Substitutions in a nanobody directed at HUB1

The target is the ubiquitin-like modifier HUB1 from Saccharomycetales.

Target sequence: MIEVLVSDRMGQRVIVKCLPEDTVHDFKQVLAAQLKMDVSKISVSRGKNVLRDHITLDDYEIHNGTNLELYYL

Starting nanobody, numbered sequentially along the chain: QVQLQESGGGLVQAGGSLRLSCAASGYIDSIFATGWYRQAPGKEREFVAAIYDDGDILYADSVKGRFTISRDNAKNTVYLQMNSLKPEDTAVYYCAALVEGLVFRHYWGQGTQVTVSS

Predicted starting complex, target first:
């Protein structure tokens, strides 16, 4: 189990408890539900790179305490 | 840990109505949200509606005003009333429960086909 921090550009932060083997798709589904938002309305990035749905968190080297950025579409 | 059984799908004319049901069993006390997703042939699965444990409700823009989600806590069943159906609503509809444990996890039903003919 890892905790991933997701921040928007306003500095608001959500913690998502997940597994390293989760895909970005699975992660975004959980994140959207925690935010009470339609998943199609959000995007998650690390720096300038929008994370792609089929890649796992550990393939992106996302670990416990990693910060990701949330953008509203 | 959580089992979901969908029912209520079928064939209906455009402008018609259907009511889908999703009965939950197993470790249901940890359900944070129950919702509906749909997948049309050749398309990705998309969000339709959800009802949260606190009673909050969310709809996708494409169904707002036509679909109504509700919950019967005594039966552990969530309903999707689909009115004013369009051919574009044709899809397999999946019930999903977001369950809170060590991590949040989605559990999925097997899906029920909804076909809207013109």
């Amino acid at each position: 189990m890892i905790e991933v921090l997701v921040s928007d550009r306003m500095g608001q932060r959500v913690i998502v408890k997940c597994l390293p083997e989760d895909t970005v798709h699975d992660f975004k589904q959980v994140l959207a539900a925690q935010l009470k938002m339609d998943v199609s309305k959000i995007s998650v990035s690390r720096g300038k790179n929008v994370l792609r749905d089929h890649i796992t968190l550990d393939d992106y080297e996302i670990h416990n305490g990693t910060n990701l950025e949330l953008y509203y579409l | 840990q959580v089992q979901l059984q969908e029912s209520g799908g079928g064939l209906v004319q455009a402008g018609g109505s259907l009511r889908l049901s999703c009965a939950a069993s197993g470790y249901i006390d940890s359900i944070f949200a129950t919702g509906w997703y749909r997948q049309a042939p050749g398309k990705e699965r998309e969000f339709v509606a959800a009802i949260y444990d606190d009673g909050d409700i969310l709809y996708a823009d494409s169904v707002k005003g036509r679909f109504t989600i509700s919950r019967d806590n005594a039966k552990n069943t969530v309903y999707l009333q689909m009115n004013s159906l369009k051919p574009e609503d044709t899809a397999v509809y999946y019930c999903a429960a977001l369950v809170e444990g060590l991590v949040f996890r989605h559990y999925w039903g097997q899906g029920t086909q909804v076909t809207v003919s013109s």

All structures and changes in binding described here are computed predictions, and none is a measurement.

Carrying Asp56 to Glu and Arg105 to Tyr, the binder forms a predicted interaction with the target that is weaker than that of the starting design. In CDR2, the longer Glu56 keeps the salt bridge to target Lys36 but no longer rests against that side chain. In CDR3, Tyr105 gives up a salt bridge to target Asp22 and only grazes target Lys17. Either loss could be responsible, and the starting design remains the running best.

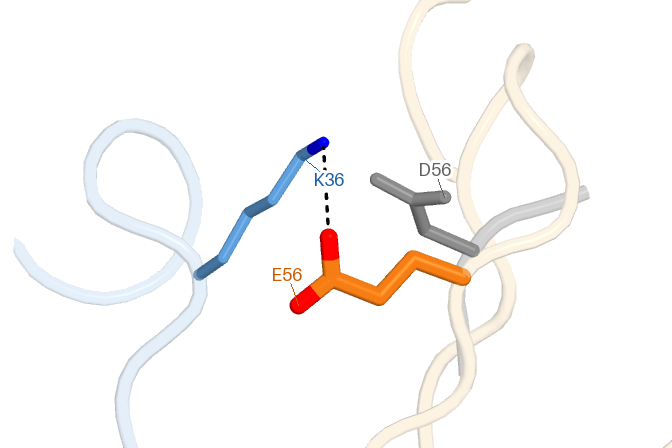
Asp56 to Glu beside target Lys36, with the old side chain gray, the new one orange and the target blue. The close-ups each come from a single predicted structure, whose polar contacts are dashed; the text goes by what most predictions agree on, which may be fewer bonds.

On the matter of Leu58 to Glu, predicted binding suffers greatly. This CDR2 leucine lies against target Met37, whereas the variant cannot be placed reliably on the target. A charged carboxylate is probably a poor partner for the nonpolar methionine.

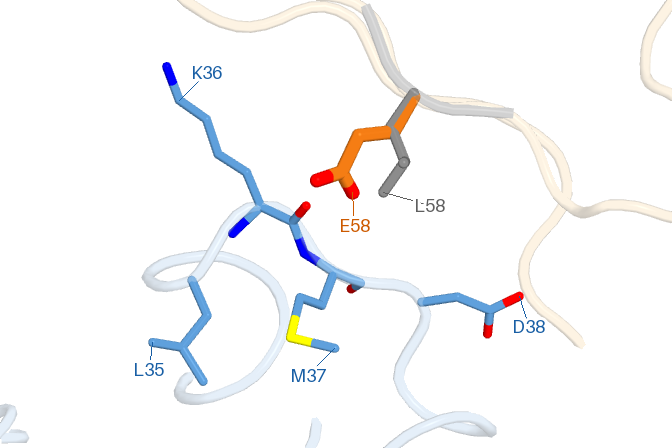
Leu58 to Glu, overlaid on the earlier pose, with target Leu35, Lys36, Met37 and Asp38.

Asp54 to Thr and Arg105 to Ile are evaluated together for their effect on binding, and the prediction is strongly unfavorable. Binder Asp54, in CDR2, pairs with target Lys36, and binder Arg105 with target Asp22. Neither neutral replacement can form a salt bridge, which may be why no dependable complex emerges.

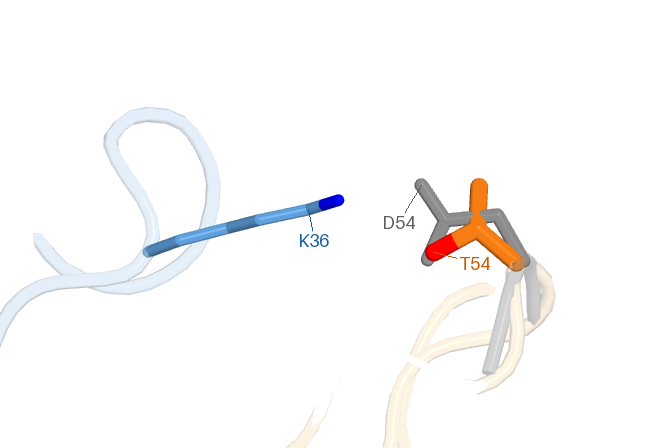
Asp54 to Thr, overlaid on the earlier pose, with target Lys36.

Under Leu58 to Asn and Leu102 to Ser, modelled binding is impaired. Asn58 trades the nonpolar contact with target Met37 for a hydrogen bond to the backbone of target Lys36. In CDR3, Leu102 sits against target Met1, while the small serine only brushes Met1 and Lys17. The hydrogen bond apparently does not repay the lost hydrophobic contact.

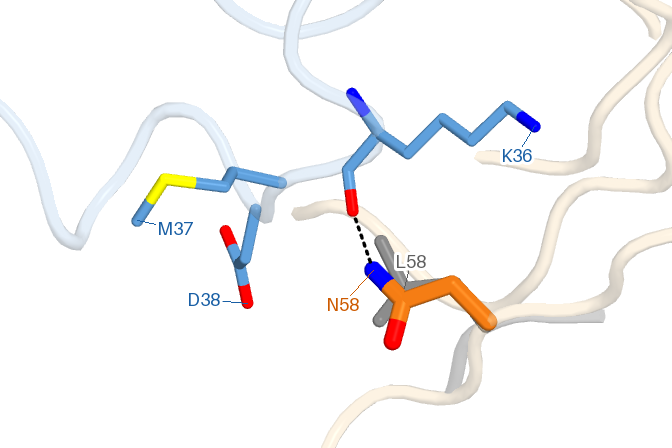
Leu58 to Asn near target Lys36, Met37 and Asp38.

With Tyr52 to Lys, the binder is expected to hold the target far more weakly than the running best does. The CDR2 tyrosine lies along target Lys36, and the variant has no trustworthy placement. A lysine here may repel Lys36 and compete for the binder's nearby aspartates.

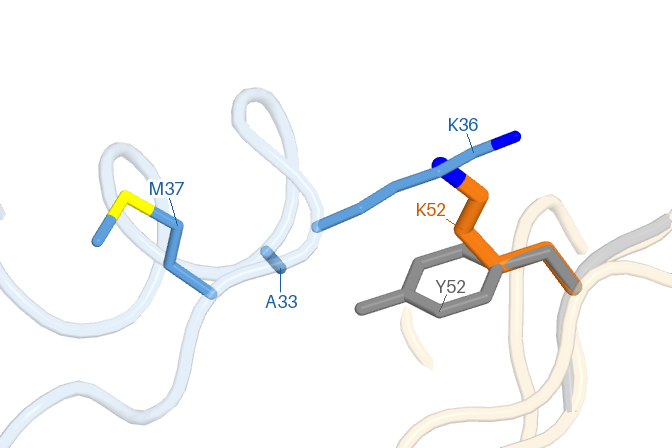
Tyr52 to Lys, superimposed on the earlier pose, with target Ala33, Lys36 and Met37.

As for Tyr52 to Arg, computed binding suffers severely. The ring's contact with target Lys36 again gives way to an uncertain complex. Arginine offers a flat group that lysine lacks, so the shared result suggests that positive charge, loss of the aromatic ring, or both are at fault.

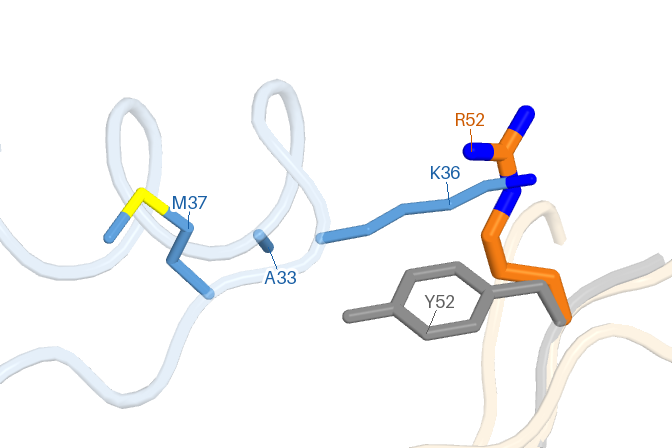
Tyr52 to Arg, superimposed on the earlier pose, with target Ala33, Lys36 and Met37.

The next step tests Leu58 to Asn with His106 to Leu, and the predicted effect on binding is unfavorable. Asn58 again exchanges target Met37 for a hydrogen bond to the Lys36 backbone. In CDR3, His106 touches Gln29 and Val30 on a target helix; Leu106 keeps only Gln29, although binder Leu98 picks up Val30. Asn58 has now featured in two setbacks, which casts suspicion on it without isolating it.

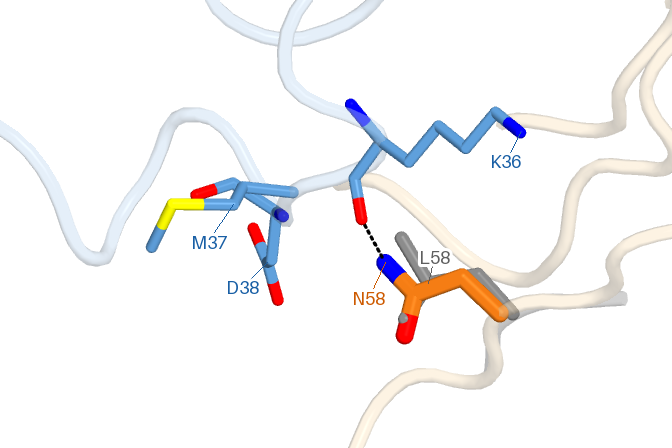
Leu58 to Asn alongside target Lys36, Met37 and Asp38.

Binding under Asp54 to Glu is predicted to be greatly impaired. The charge that pairs with target Lys36 is retained, yet the variant finds no reliable position. Glutamate is only one methylene longer, so this site seems to depend on reach or loop shape as well as charge.

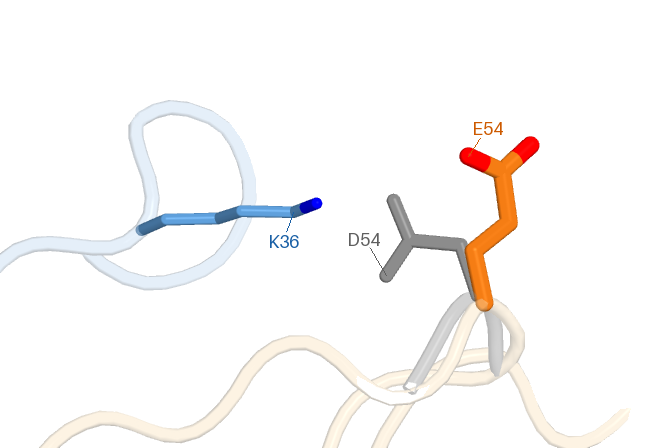
Asp54 to Glu, placed on the earlier pose, with target Lys36.

Carrying Asp56 to Ser and Leu58 to Phe, the binder has a much weaker computed interaction than the running best. Serine cannot reproduce the salt bridge to target Lys36, and phenylalanine may be too bulky for leucine's place against target Met37. The modelled complex is too uncertain to tell these explanations apart.

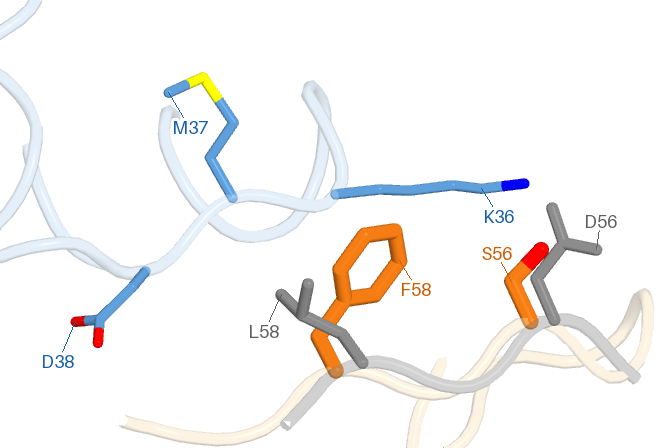
Leu58 to Phe and Asp56 to Ser near target Lys36, Met37 and Asp38.

In the case of Val103 to Gly with Arg105 to Tyr, predicted binding is essentially unaffected. Val103, in CDR3, nestles against target Met1, Lys17 and Cys18, whereas glycine only skims Ile15 and Lys17. Tyr105 leaves target Asp22 for Met1, and binder Phe104 loses target Val30. New framework hydrogen bonds may compensate, from binder Glu44 to target His54 and from the backbone of binder Arg45 to target His25. The starting design stays the running best.

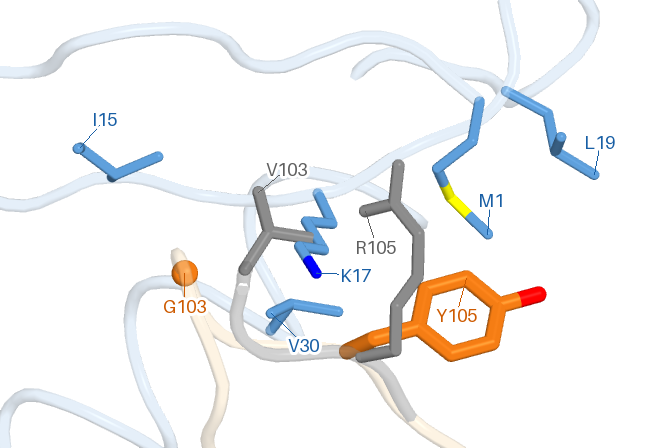
Val103 to Gly and Arg105 to Tyr, with the old binder overlaid on the new pose, near target Met1, Ile15, Lys17, Leu19 and Val30.

Leu98 to Tyr is evaluated next, and the call on predicted binding is favorable. This CDR3 leucine touches target Ala33. Tyrosine keeps that contact and also reaches target Gln29, resting against it and forming a hydrogen bond. Binder Tyr37 also bonds to Gln29, and binder Phe32 meets target Ala33 and Gln34. Fuller coverage of the helix seems to outweigh the losses: the salt bridge from binder Asp61 to target Lys41, and the contacts of binder Val103 and His106 with target Lys17 and Val30, respectively. This variant becomes the running best.

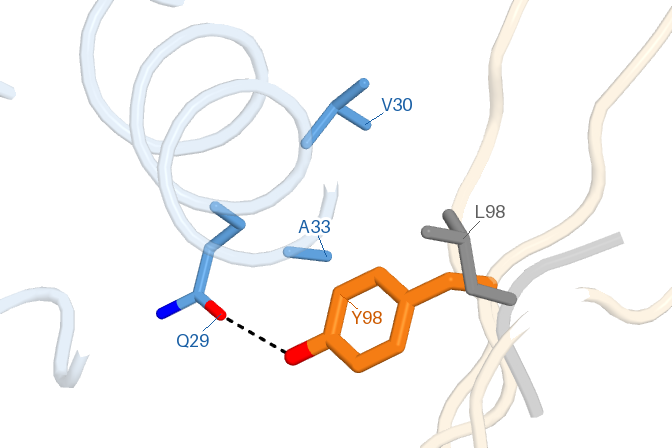
Leu98 to Tyr with target Gln29, Val30 and Ala33.

Under Asp56 to Tyr and Gly101 to Trp, computed binding is impaired. Tyr56 still leans on target Lys36 but cannot pair with its charge. In CDR3, Gly101 grazes target Lys17, and the much larger tryptophan finds no lasting partner. Gains elsewhere, including a hydrogen bond from binder Tyr52 to the backbone of target Ala33, appear insufficient. Neither substitution is kept.

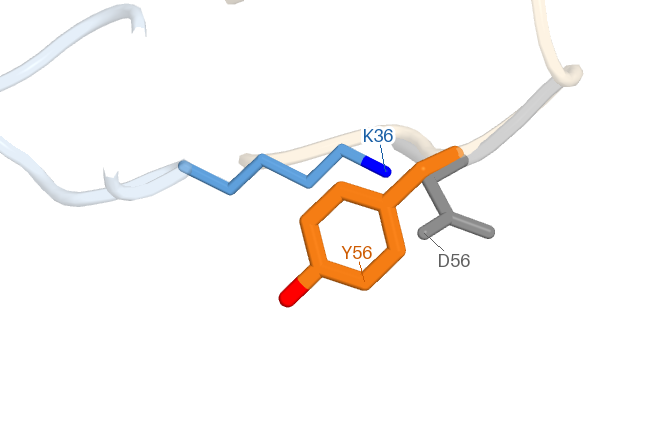
Asp56 to Tyr beside target Lys36.

Carrying Leu102 to Glu and His106 to Phe, the binder forms a predicted interaction far stronger than that of the running best. His106 at this stage contacts target Asp26 and Gln29, whereas Phe106 covers Gln29, Val30 and Ala33, a largely nonpolar patch suited to a hydrophobic ring. Binder position 102 only brushes target Met1 and Lys17 before and after, so the contacts point toward Phe106, but no variant separates the two substitutions.

Elsewhere, binder Tyr98 gains target Val30, binder Tyr52 bonds to the backbone of target Ala33, and binder Asp61 regains target Lys41, while the helix contacts of binder Phe32 and Tyr37 lapse. Both substitutions join Tyr98 in the running best.

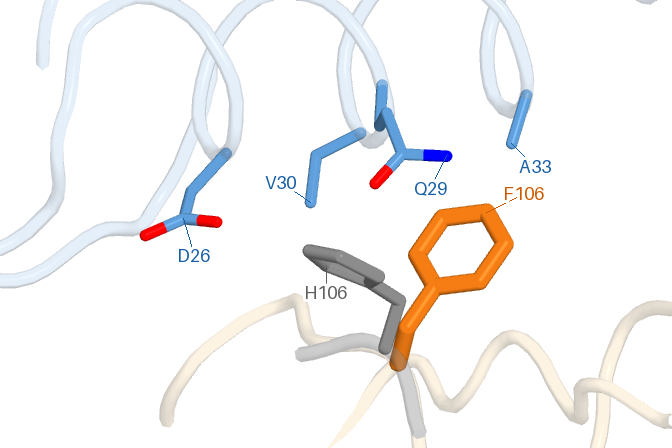
His106 to Phe with target Asp26, Gln29, Val30 and Ala33.

On the matter of Tyr98 to Arg, modelled binding suffers heavily. Tyrosine covers target Val30 and Ala33; arginine keeps Ala33 but leaves Val30 for Gln34, to which it hydrogen bonds. Binder Tyr52 loses its bond to target Ala33, and binder Phe104 its contact with target Gln34. A flexible, charged chain seems a poor substitute for a ring on this patch.

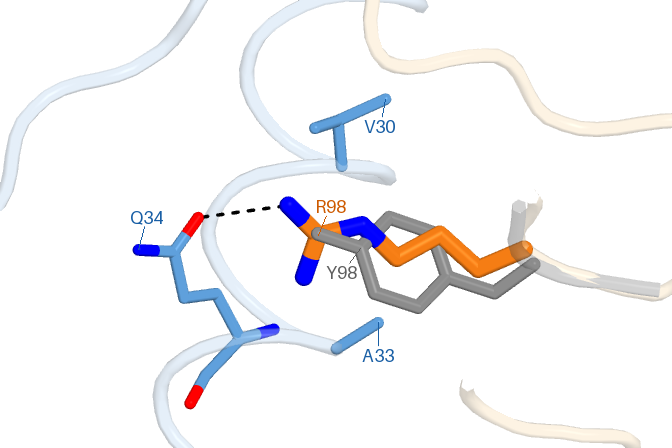
Tyr98 to Arg with target Val30, Ala33 and Gln34.

Tyr52 to Ser is assessed for its effect on binding, and the prediction is unfavorable. Serine loses the hydrogen bond to the backbone of target Ala33 and scarcely reaches target Lys36, although binder Tyr98 gains target Gln34. A hydroxyl apparently does little here without the ring that carries it to the target.

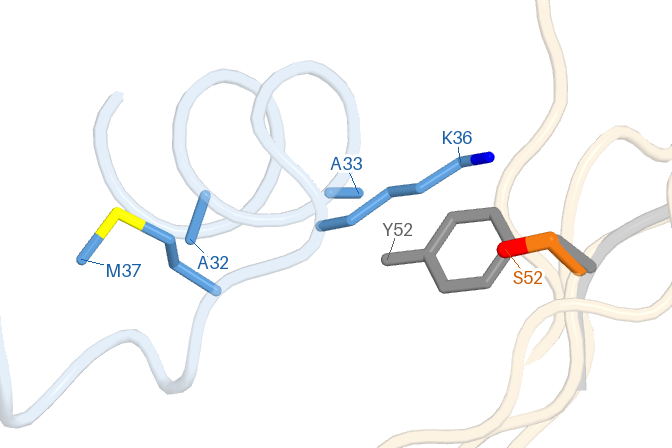
Tyr52 to Ser with target Ala32, Ala33, Lys36 and Met37.

Binding under Tyr52 to Asn and Leu58 to Arg is expected to be severely impaired. The step removes the tyrosine that engages target Ala33 and Lys36 and the leucine that meets target Met37, and no credible bound arrangement results. Added positive charge near target Lys36 may compound the damage.

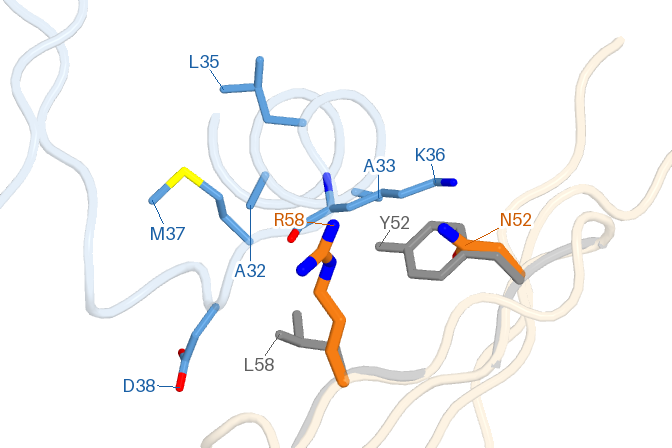
Leu58 to Arg and Tyr52 to Asn, overlaid on the earlier pose, with target Ala32, Ala33 and Leu35 through Asp38.

With Tyr98 to Leu, the binder's computed interaction is far weaker than that of the running best. The restored leucine only skims target Val30 and Ala33, which tyrosine covers. Binder Tyr52 and Phe104 lose their hydrogen bonds to the target backbone, and binder Val103 shifts from target Leu19 to Lys17. This reversal isolates the value of Tyr98 and suggests that it helps seat the surrounding interface.

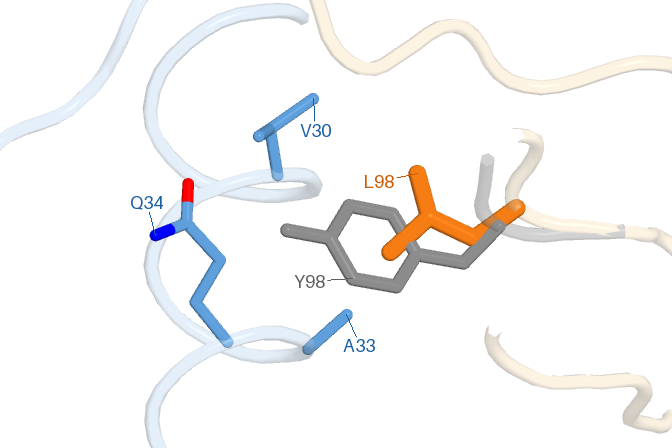
Tyr98 to Leu with target Val30, Ala33 and Gln34.

The best design overall carries Leu98 to Tyr, Leu102 to Glu and His106 to Phe. It is predicted to bind far better than the starting design, and its interface is modelled with confidence.

Final sequence: QVQLQESGGGLVQAGGSLRLSCAASGYIDSIFATGWYRQAPGKEREFVAAIYDDGDILYADSVKGRFTISRDNAKNTVYLQMNSLKPEDTAVYYCAAYVEGEVFRFYWGQGTQVTVSS

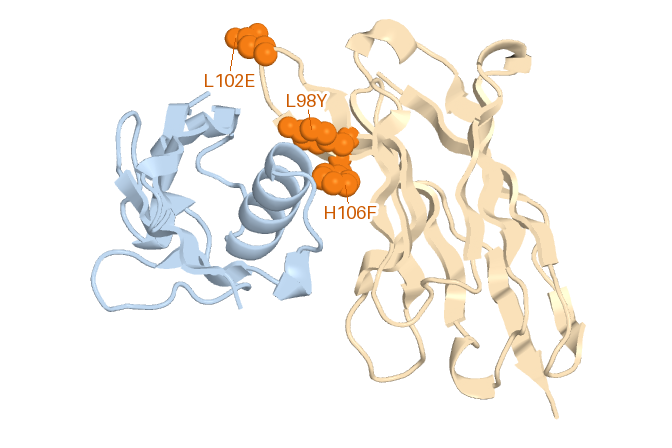
The whole final complex, with the target pale blue, the binder pale orange and the side chains that differ from the start as orange spheres.

The predictions favor aromatic CDR3 side chains against the target helix bearing Gln29, Val30 and Ala33. Tyrosine at binder position 98 has the firmest support, outperforming both leucine and arginine, while Phe106 is supported in combination with Glu102. Around them, binder Phe104 touches target Val30 and Gln34 and bonds backbone to backbone with target Lys17, and binder Val103 meets target Met1, Cys18 and Leu19. Binder framework residues Phe47, Asp61 and Trp108 meet target Asp38, Lys41 and Gln29, respectively.

In CDR2, the predictions favor keeping the original residues around target Lys36 and Met37: tyrosine at 52, short acidic side chains at 54 and probably 56, and leucine at 58. They disfavor positive or small side chains at 52, a longer acid at 54 and charge at 58. Trading a nonpolar contact for a new hydrogen bond also accompanies weaker predicted binding at binder positions 58 and 98.